# Case study: a minibinder on the loop surface of a thioredoxin family protein

The target is a thioredoxin family protein from the Microgenomates group, and the chain shown may be only one domain of it. Thioredoxin-like proteins are best known for redox chemistry carried out by cysteines.

Target sequence: MTIQNKISNGVNKTQIQILYFPDCPIYKELEKLVQETIKELKIKASLELVNIQTKEDAEKYHFTGSPGLLINGKNIDSLAKDAPVVLRSCKIYRTEEGMKMMPTKKMVIEALLETRNKNKSVVKDCC

The binder is a single chain of 88 residues.

Starting design: SEERELLAILLFKYLYFYEKGREISVSIEPLEGTGYYDVVLEGRDKNGEPSFTMEVTLSKEYVEKIKDLLSEKKIDKIKKLYEELKNQ

Modelled complex:
Amino acid sequence: MTIQNKISNGVNKTQIQILYFPDCPIYKELEKLVQETIKELKIKASLELVNIQTKEDAEKYHFTGSPGLLINGKNIDSLAKDAPVVLRSCKIYRTEEGMKMMPTKKMVIEALLETRNKNKSVVKDCC
Amino acid sequence: SEERELLAILLFKYLYFYEKGREISVSIEPLEGTGYYDVVLEGRDKNGEPSFTMEVTLSKEYVEKIKDLLSEKKIDKIKKLYEELKNQ
Repeated sequence: MTIQNKISNGVNKTQIQILYFPDCPIYKELEKLVQETIKELKIKASLELVNIQTKEDAEKYHFTGSPGLLINGKNIDSLAKDAPVVLRSCKIYRTEEGMKMMPTKKMVIEALLETRNKNKSVVKDCC
Repeated sequence: SEERELLAILLFKYLYFYEKGREISVSIEPLEGTGYYDVVLEGRDKNGEPSFTMEVTLSKEYVEKIKDLLSEKKIDKIKKLYEELKNQ
């Protein structure tokens, strides 16, 4: 029996990655927020913290500042793909609550629900 | 306002690293033709190597509130300004 058979037992797993560097410690608060949110929404997910130390790492993940949040490889900040790759830079988010050092819970919820809904073209059933 | 919130974030990071005993510097450069300034906070590790940056764009009005406080490292006044900005 393979590990895939046990882990993937009938469930598509959302891949979540938090991109960070250590001198921007707010990624720990983001990790907590994401863990709480996936539990509340009952989403099967993997969460990985990715320490961006080198220019090569930053280019690989298209790092635009710490913390970054990727859901199935897609950055929660829709403008990130057009932003320059940076190293050791702290990111500021424009949110519904104003300028913040990380995404809000509302932004995280909406991004996770958007990923779930891409497989459906009809009325959304969230429960 | 957005500028008030950006300045509050900048001062928070400044104080955070000040309290950790880290070497920090601030540079303020005009964005030619715009009436705005690029304000860059940079922290360094014990070896003098850059360890983080944070950059905000602020109008002259907001830059004037902080340039003397930061250059003279008037920490108590910086803390007071941060609390005022945070509570608005």

The site is built from target loops in two stretches, one running from F21 to P25 and the other from R88 to M101. It mixes greasy residues (F21, I92, M99, M101) with charged ones: acidic D23 and basic R88, R94 and K100. The starting binder met it with two elements. From helix 1, E2 formed a salt bridge with target R94, the E5 side chain hydrogen-bonded to the backbone of M99, and L6, I9 and F12 covered the methionines and I92. From strand 3, T53 paired backbone to backbone with R88 and C90, flanked by F52 and M54. S51 and R22 both reached D23.

Every structure and every outcome below was computed, with binding judged from the modelled complexes and how favorable their interfaces looked; nothing was measured. In each design the substitutions were made in the best design so far, called the parent.

1. The first design carried E2D+M54F. Predicted binding was sharply reduced, and the starting design remained the parent. In the parent, E2 bridged target R94 and lay against M99, while M54 on strand 3 covered C90 and I92. With both changed, the model could not place the binder reliably, so no new contacts can be read. The two substitutions sit on different elements, and this design cannot say which did the harm.

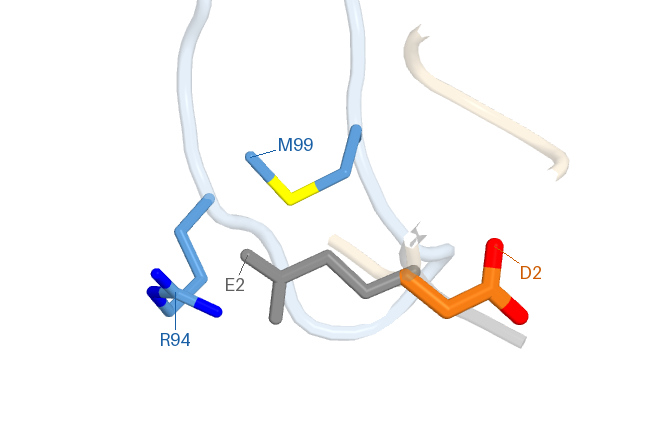
Close-up of E2D laid onto the earlier design's pose, with the old side chain in gray, the new one in orange and target residues R94 and M99 in blue. The close-ups each come from a single predicted structure, whose polar contacts are dashed; only those that persist from model to model count as bonds in the text.

2. The next design changed one loop residue, P50L. Predicted binding was greatly improved, and this design became the parent. P50 had offered only a backbone hydrogen bond to target R88. L50 kept that bond and added side-chain contact with R88, probably because leucine is a larger, more flexible nonpolar group that can cover the carbon chain of an arginine. Elsewhere, K13 gained contacts with C90 and M101, and T53 with S89.

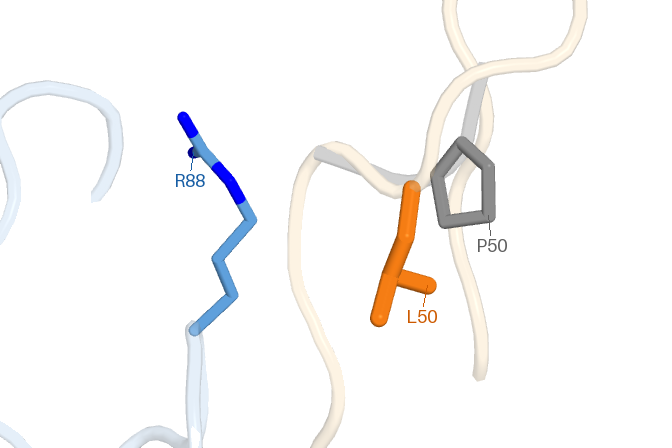
Close-up of P50L beside target residue R88.

3. F52M+T53E altered two neighbors on strand 3. Predicted binding was much reduced, and the parent stood. F52 had covered target F21 and C90, while T53 paired through its backbone with R88 and C90 and touched S89. The model gave no dependable placement for the variant. Either the lost aromatic ring or the new negative charge could be responsible, and the pair does not separate them.

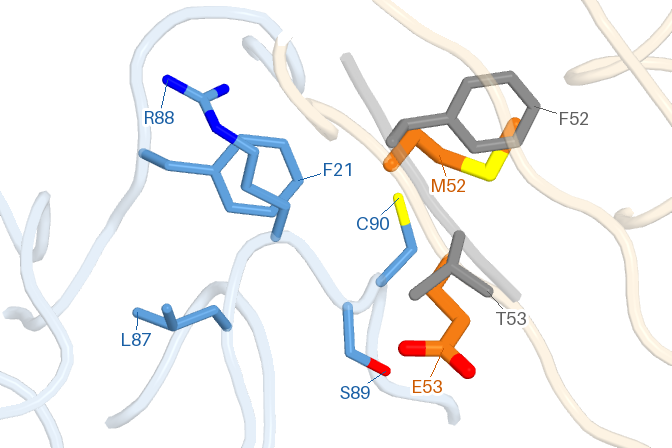
Close-up of F52M and T53E laid onto the earlier design's pose, with target residues F21, L87, R88, S89 and C90.

4. T53E+M54L again changed adjacent strand residues. This too is expected to reduce affinity by a wide margin, so the parent was kept. M54 had rested on target C90 and I92, next to the backbone pairing made by T53. Once more the predicted complex was too uncertain to show what replaced those contacts. Leucine is nonpolar like methionine, whereas glutamate brings charge and bulk, but the result belongs to the pair.

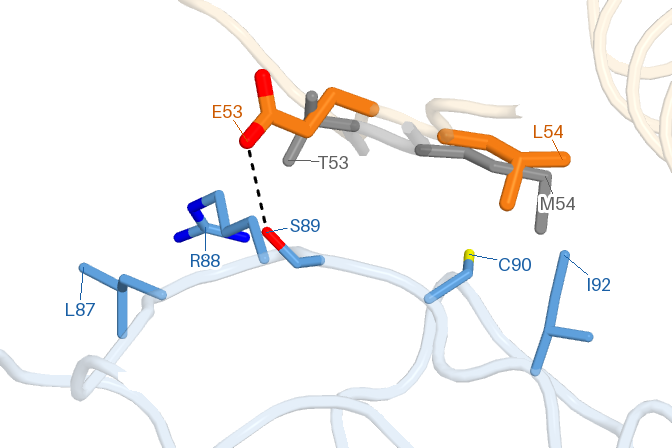
Close-up of T53E and M54L, with target residues L87, R88, S89, C90 and I92.

5. T53E was then made alone. Predicted binding fell heavily, and the parent was retained. Here the effect can be assigned: this single substitution was enough to cost the model its confident placement. The parent's threonine was small, and its backbone paired with target R88 and C90. A plausible inference is that a larger, charged side chain suits this closely paired stretch poorly, even with basic R88 nearby.

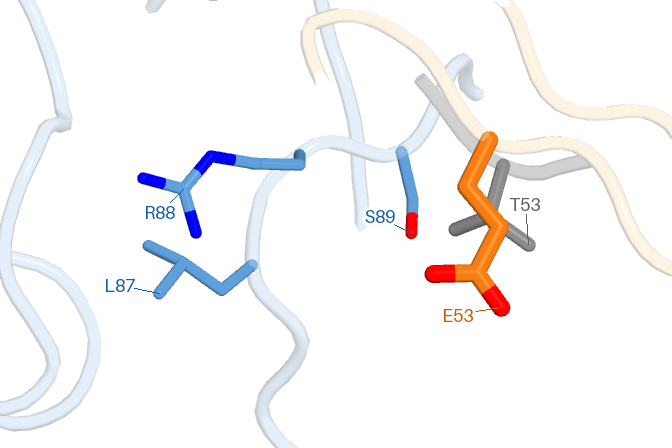
Close-up of T53E, with target residues L87, R88 and S89.

6. E2G removed the side chain at the start of helix 1. Predicted binding was reduced, though not drastically, and the parent did not change. The salt bridge from E2 to target R94 disappeared, and glycine made only slight contact with M99. E5 picked up contact with G98, which evidently did not compensate. The likely reason is simple: glycine has no charge to offer an arginine.

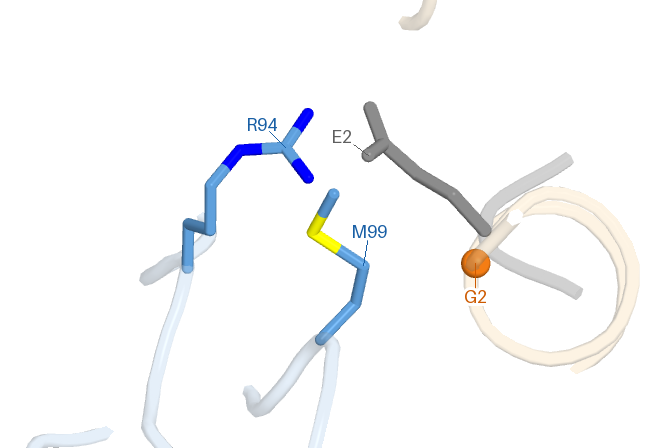
Close-up of E2G, with target residues R94 and M99.

7. E5D+T53E joined a helix substitution to one on the strand. Predicted binding was again far weaker, and the parent was kept. The E5 side chain had hydrogen-bonded to the backbone of target M99 and covered that residue; T53 held the strand pairing with R88 and C90. No trustworthy pose emerged. Since T53E alone had already produced a loss of this kind, the design says little about aspartate at position 5.

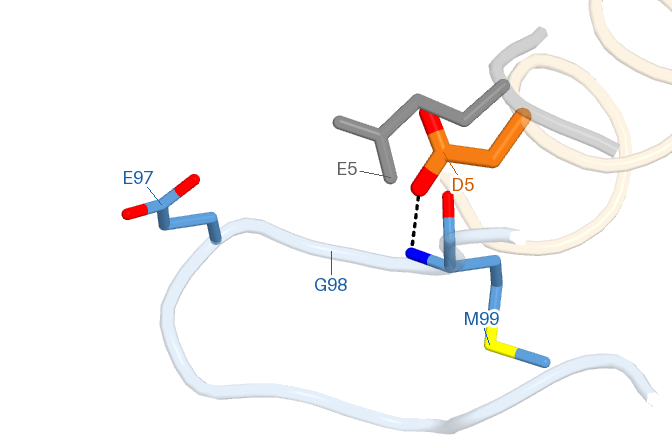
Close-up of E5D, with target residues E97, G98 and M99.

8. L6A+F17L trimmed two nonpolar side chains on helix 1. The change is expected to reduce affinity strongly, and the parent stayed in place. L6 had covered target I92 and M99, and F17 had lain against D23 and C24. The variant's placement was unreliable. Both substitutions shrink or reshape a nonpolar surface, so lost contact area is a reasonable suspicion, but the share of each is unknown.

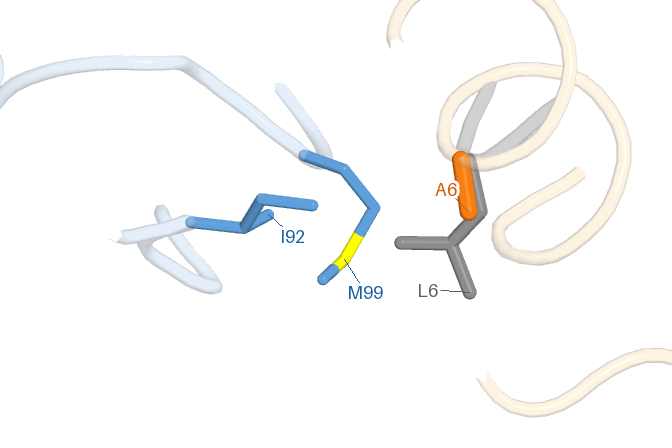
Close-up of L6A laid onto the earlier design's pose, with target residues I92 and M99.

9. S51V replaced a polar residue on strand 3 with a nonpolar one of modest size. Predicted binding was reduced, and the parent was not replaced. S51 had hydrogen-bonded to target D23; V51 still touched D23 but could not make that bond with its side chain. In this parent, losing a polar partner for an acidic residue probably mattered more than any contact valine supplied.

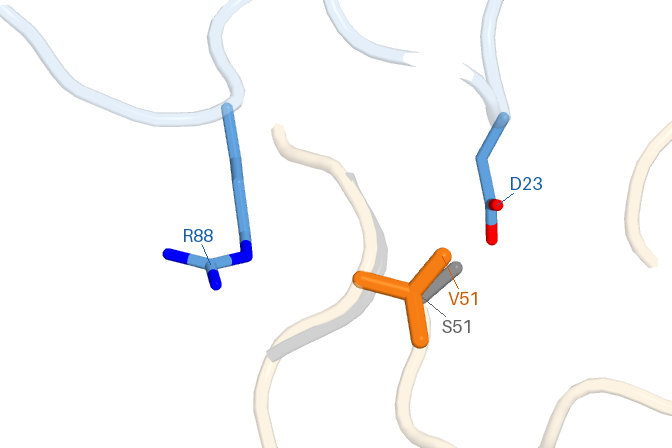
Close-up of S51V, with target residues D23 and R88.

10. E2D was tested on its own. Predicted binding dropped a long way, and the parent survived. Yet D2 was modelled with the same contacts as E2: a salt bridge to target R94 and packing against M99. The contacts therefore do not explain the loss. Aspartate is shorter than glutamate, but length alone is not a satisfying account, since removing the side chain altogether in E2G had cost less.

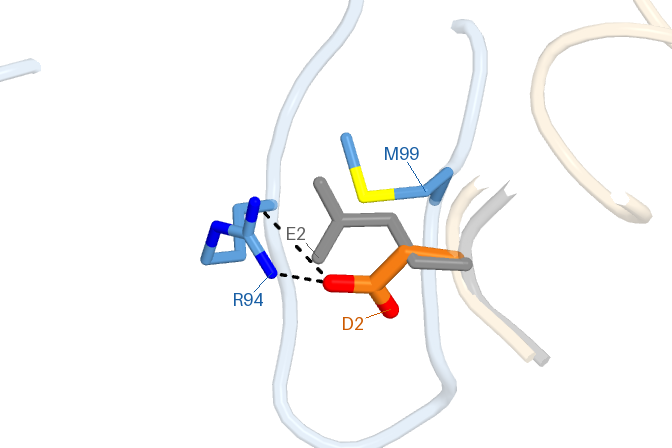
Close-up of E2D, with target residues R94 and M99.

11. E5D+F17Y changed two helix positions together. Predicted binding was improved, and this design became the new parent. D5 preserved the side-chain hydrogen bond to the backbone of target M99 and the packing there. Y17 stayed against D23 and added a side-chain hydrogen bond to its backbone, while K20 gained a salt bridge with D23. The L50 backbone bond to R88 was lost. Tyrosine's hydroxyl gives it a polar reach that phenylalanine lacks, which may have helped, but the gain belongs to the pair.

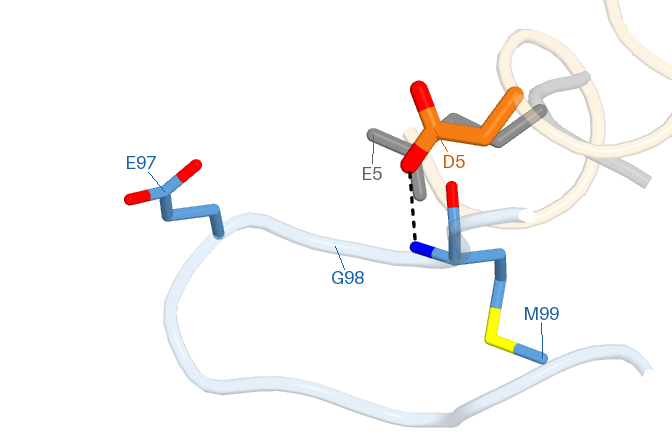
Close-up of E5D, with target residues E97, G98 and M99.

12. L50W+M54S enlarged one side chain and made another small and polar. Predicted binding was sharply lowered, leaving the parent as it was. L50 had lain against target R88, and M54 against C90 and I92. The model did not settle on a confident complex. Serine offers little nonpolar surface to I92, and tryptophan is much bulkier than leucine; either could have contributed, and neither was isolated.

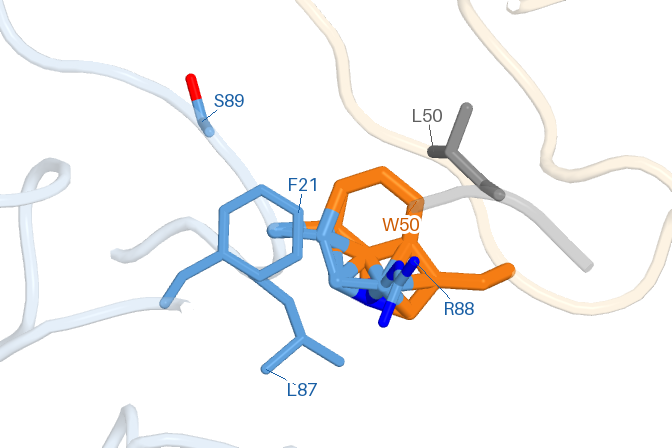
Close-up of L50W, with target residues F21, L87, R88 and S89.

13. D5P+Y16F followed, both on helix 1. This combination is expected to reduce affinity greatly, and the parent was carried on. D5 had bonded through its side chain to the backbone of target M99, and Y16 had packed on P25. No reliable pose was obtained. Proline cannot make that side-chain bond and often disturbs helices, so it is the easier suspect, though the loss of tyrosine's hydroxyl at position 16 cannot be excluded.

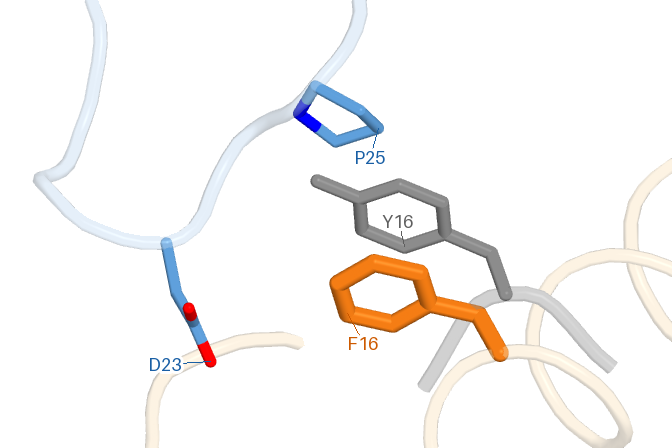
Close-up of Y16F laid onto the earlier design's pose, with target residues D23 and P25.

14. S51V+M54L placed two nonpolar side chains on strand 3. Predicted binding was improved, and the design became the parent. V51 kept contact with target D23 but gave up the serine's hydrogen bond; L54 covered C90 and I92 just as M54 had. S51V alone had lowered the prediction in an earlier parent. By now Y17 and K20 also engaged D23, so the lost bond may have mattered less, or M54L may have made up for it. The contacts do not decide between these.

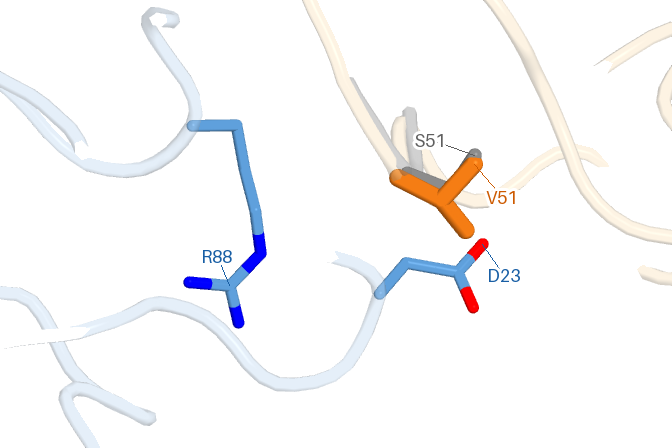
Close-up of S51V, with target residues D23 and R88.

15. V51L+L54G revisited the same two positions. Predicted binding was far poorer, and the parent was unchanged. V51 had touched target D23, and L54 had covered C90 and I92. The modelled placement was no longer dependable. Glycine has no side chain with which to cover I92, a likely cost, but the leucine at position 51 changed at the same time and may share the blame.

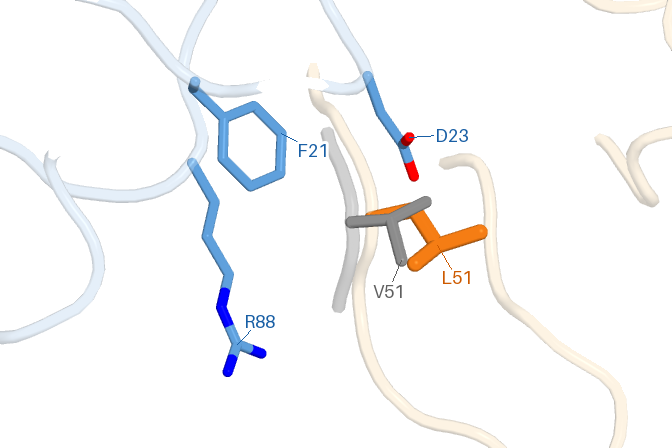
Close-up of V51L, with target residues F21, D23 and R88.

16. V51M was made singly. Predicted binding was much reduced, and the parent held its place. On paper the interface looked no poorer: M51 still touched target D23 and gained a backbone hydrogen bond to R88, and L50 recovered its own backbone bond to R88. The listed contacts thus fail to explain the drop, which is a useful warning against judging a design by counting them.

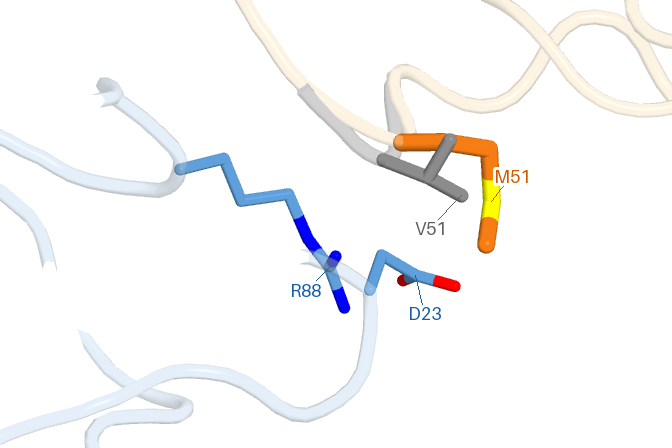
Close-up of V51M, with target residues D23 and R88.

17. K20A removed a charged side chain near the end of helix 1. Predicted binding declined severely, and the parent was kept. K20 had formed a salt bridge with target D23; A20 made no lasting contact with the target. L50 regained its backbone bond to R88 but lost its packing there, and L54 no longer touched C90. The simplest inference is that an uncharged, short side chain left acidic D23 without a partner it had used.

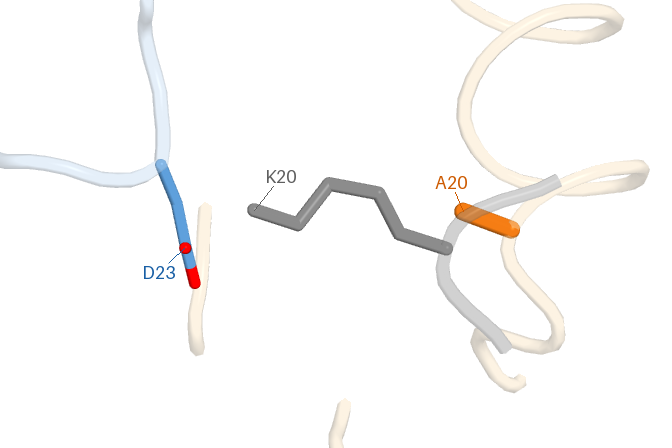
Close-up of K20A, with target residue D23.

The best design overall was therefore the one that introduced S51V+M54L. It differs from the start by E5D, F17Y, P50L, S51V and M54L, and its predicted binding is greatly improved over the starting design.

Final design: SEERDLLAILLFKYLYYYEKGREISVSIEPLEGTGYYDVVLEGRDKNGELVFTLEVTLSKEYVEKIKDLLSEKKIDKIKKLYEELKNQ

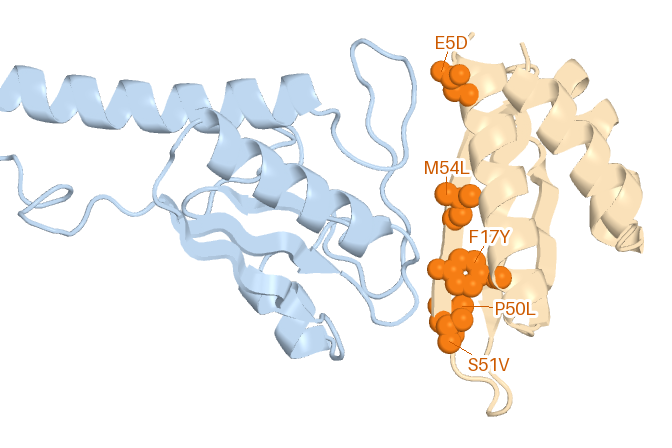
The whole final complex, target in pale blue and binder in pale orange, with the side chains that differ from the start shown as orange spheres.

What the predictions favor on this target is a helix and a strand working side by side. At the start of the helix, position 2 calls for glutamate facing target R94: both aspartate and glycine lowered the prediction, although aspartate's contacts do not show why. Position 5 favors an acidic side chain that can bond to the backbone of M99. Both glutamate and aspartate did so, but they were never compared in isolation, and proline was tried only alongside Y16F. L6, I9 and F12 supply nonpolar cover for I92 and the methionines; of these only L6 was changed, and only together with F17L.

Around D23, the predictions favor positive charge and polar reach. K20 has the clearest support, since alanine there was costly. R22 also bridges D23 but was not tested, and Y17 came in with E5D, so its own value is likely rather than shown.

On the strand side, leucine at position 50 is well supported over proline. Position 53 should stay threonine, because glutamate alone was very damaging. Position 54 appears to want a nonpolar side chain over C90 and I92: methionine and leucine both served, while phenylalanine, serine and glycine appeared only in losing pairs. F52 covers F21 and C90, and its one replacement was also paired. Position 51 depends on its surroundings: valine was unfavorable alone in an earlier parent, yet is part of the best design, where methionine was much worse. The things to avoid are charge at the paired strand, loss of the charged partners for R94 and D23, and the assumption that more contacts mean a better predicted binder.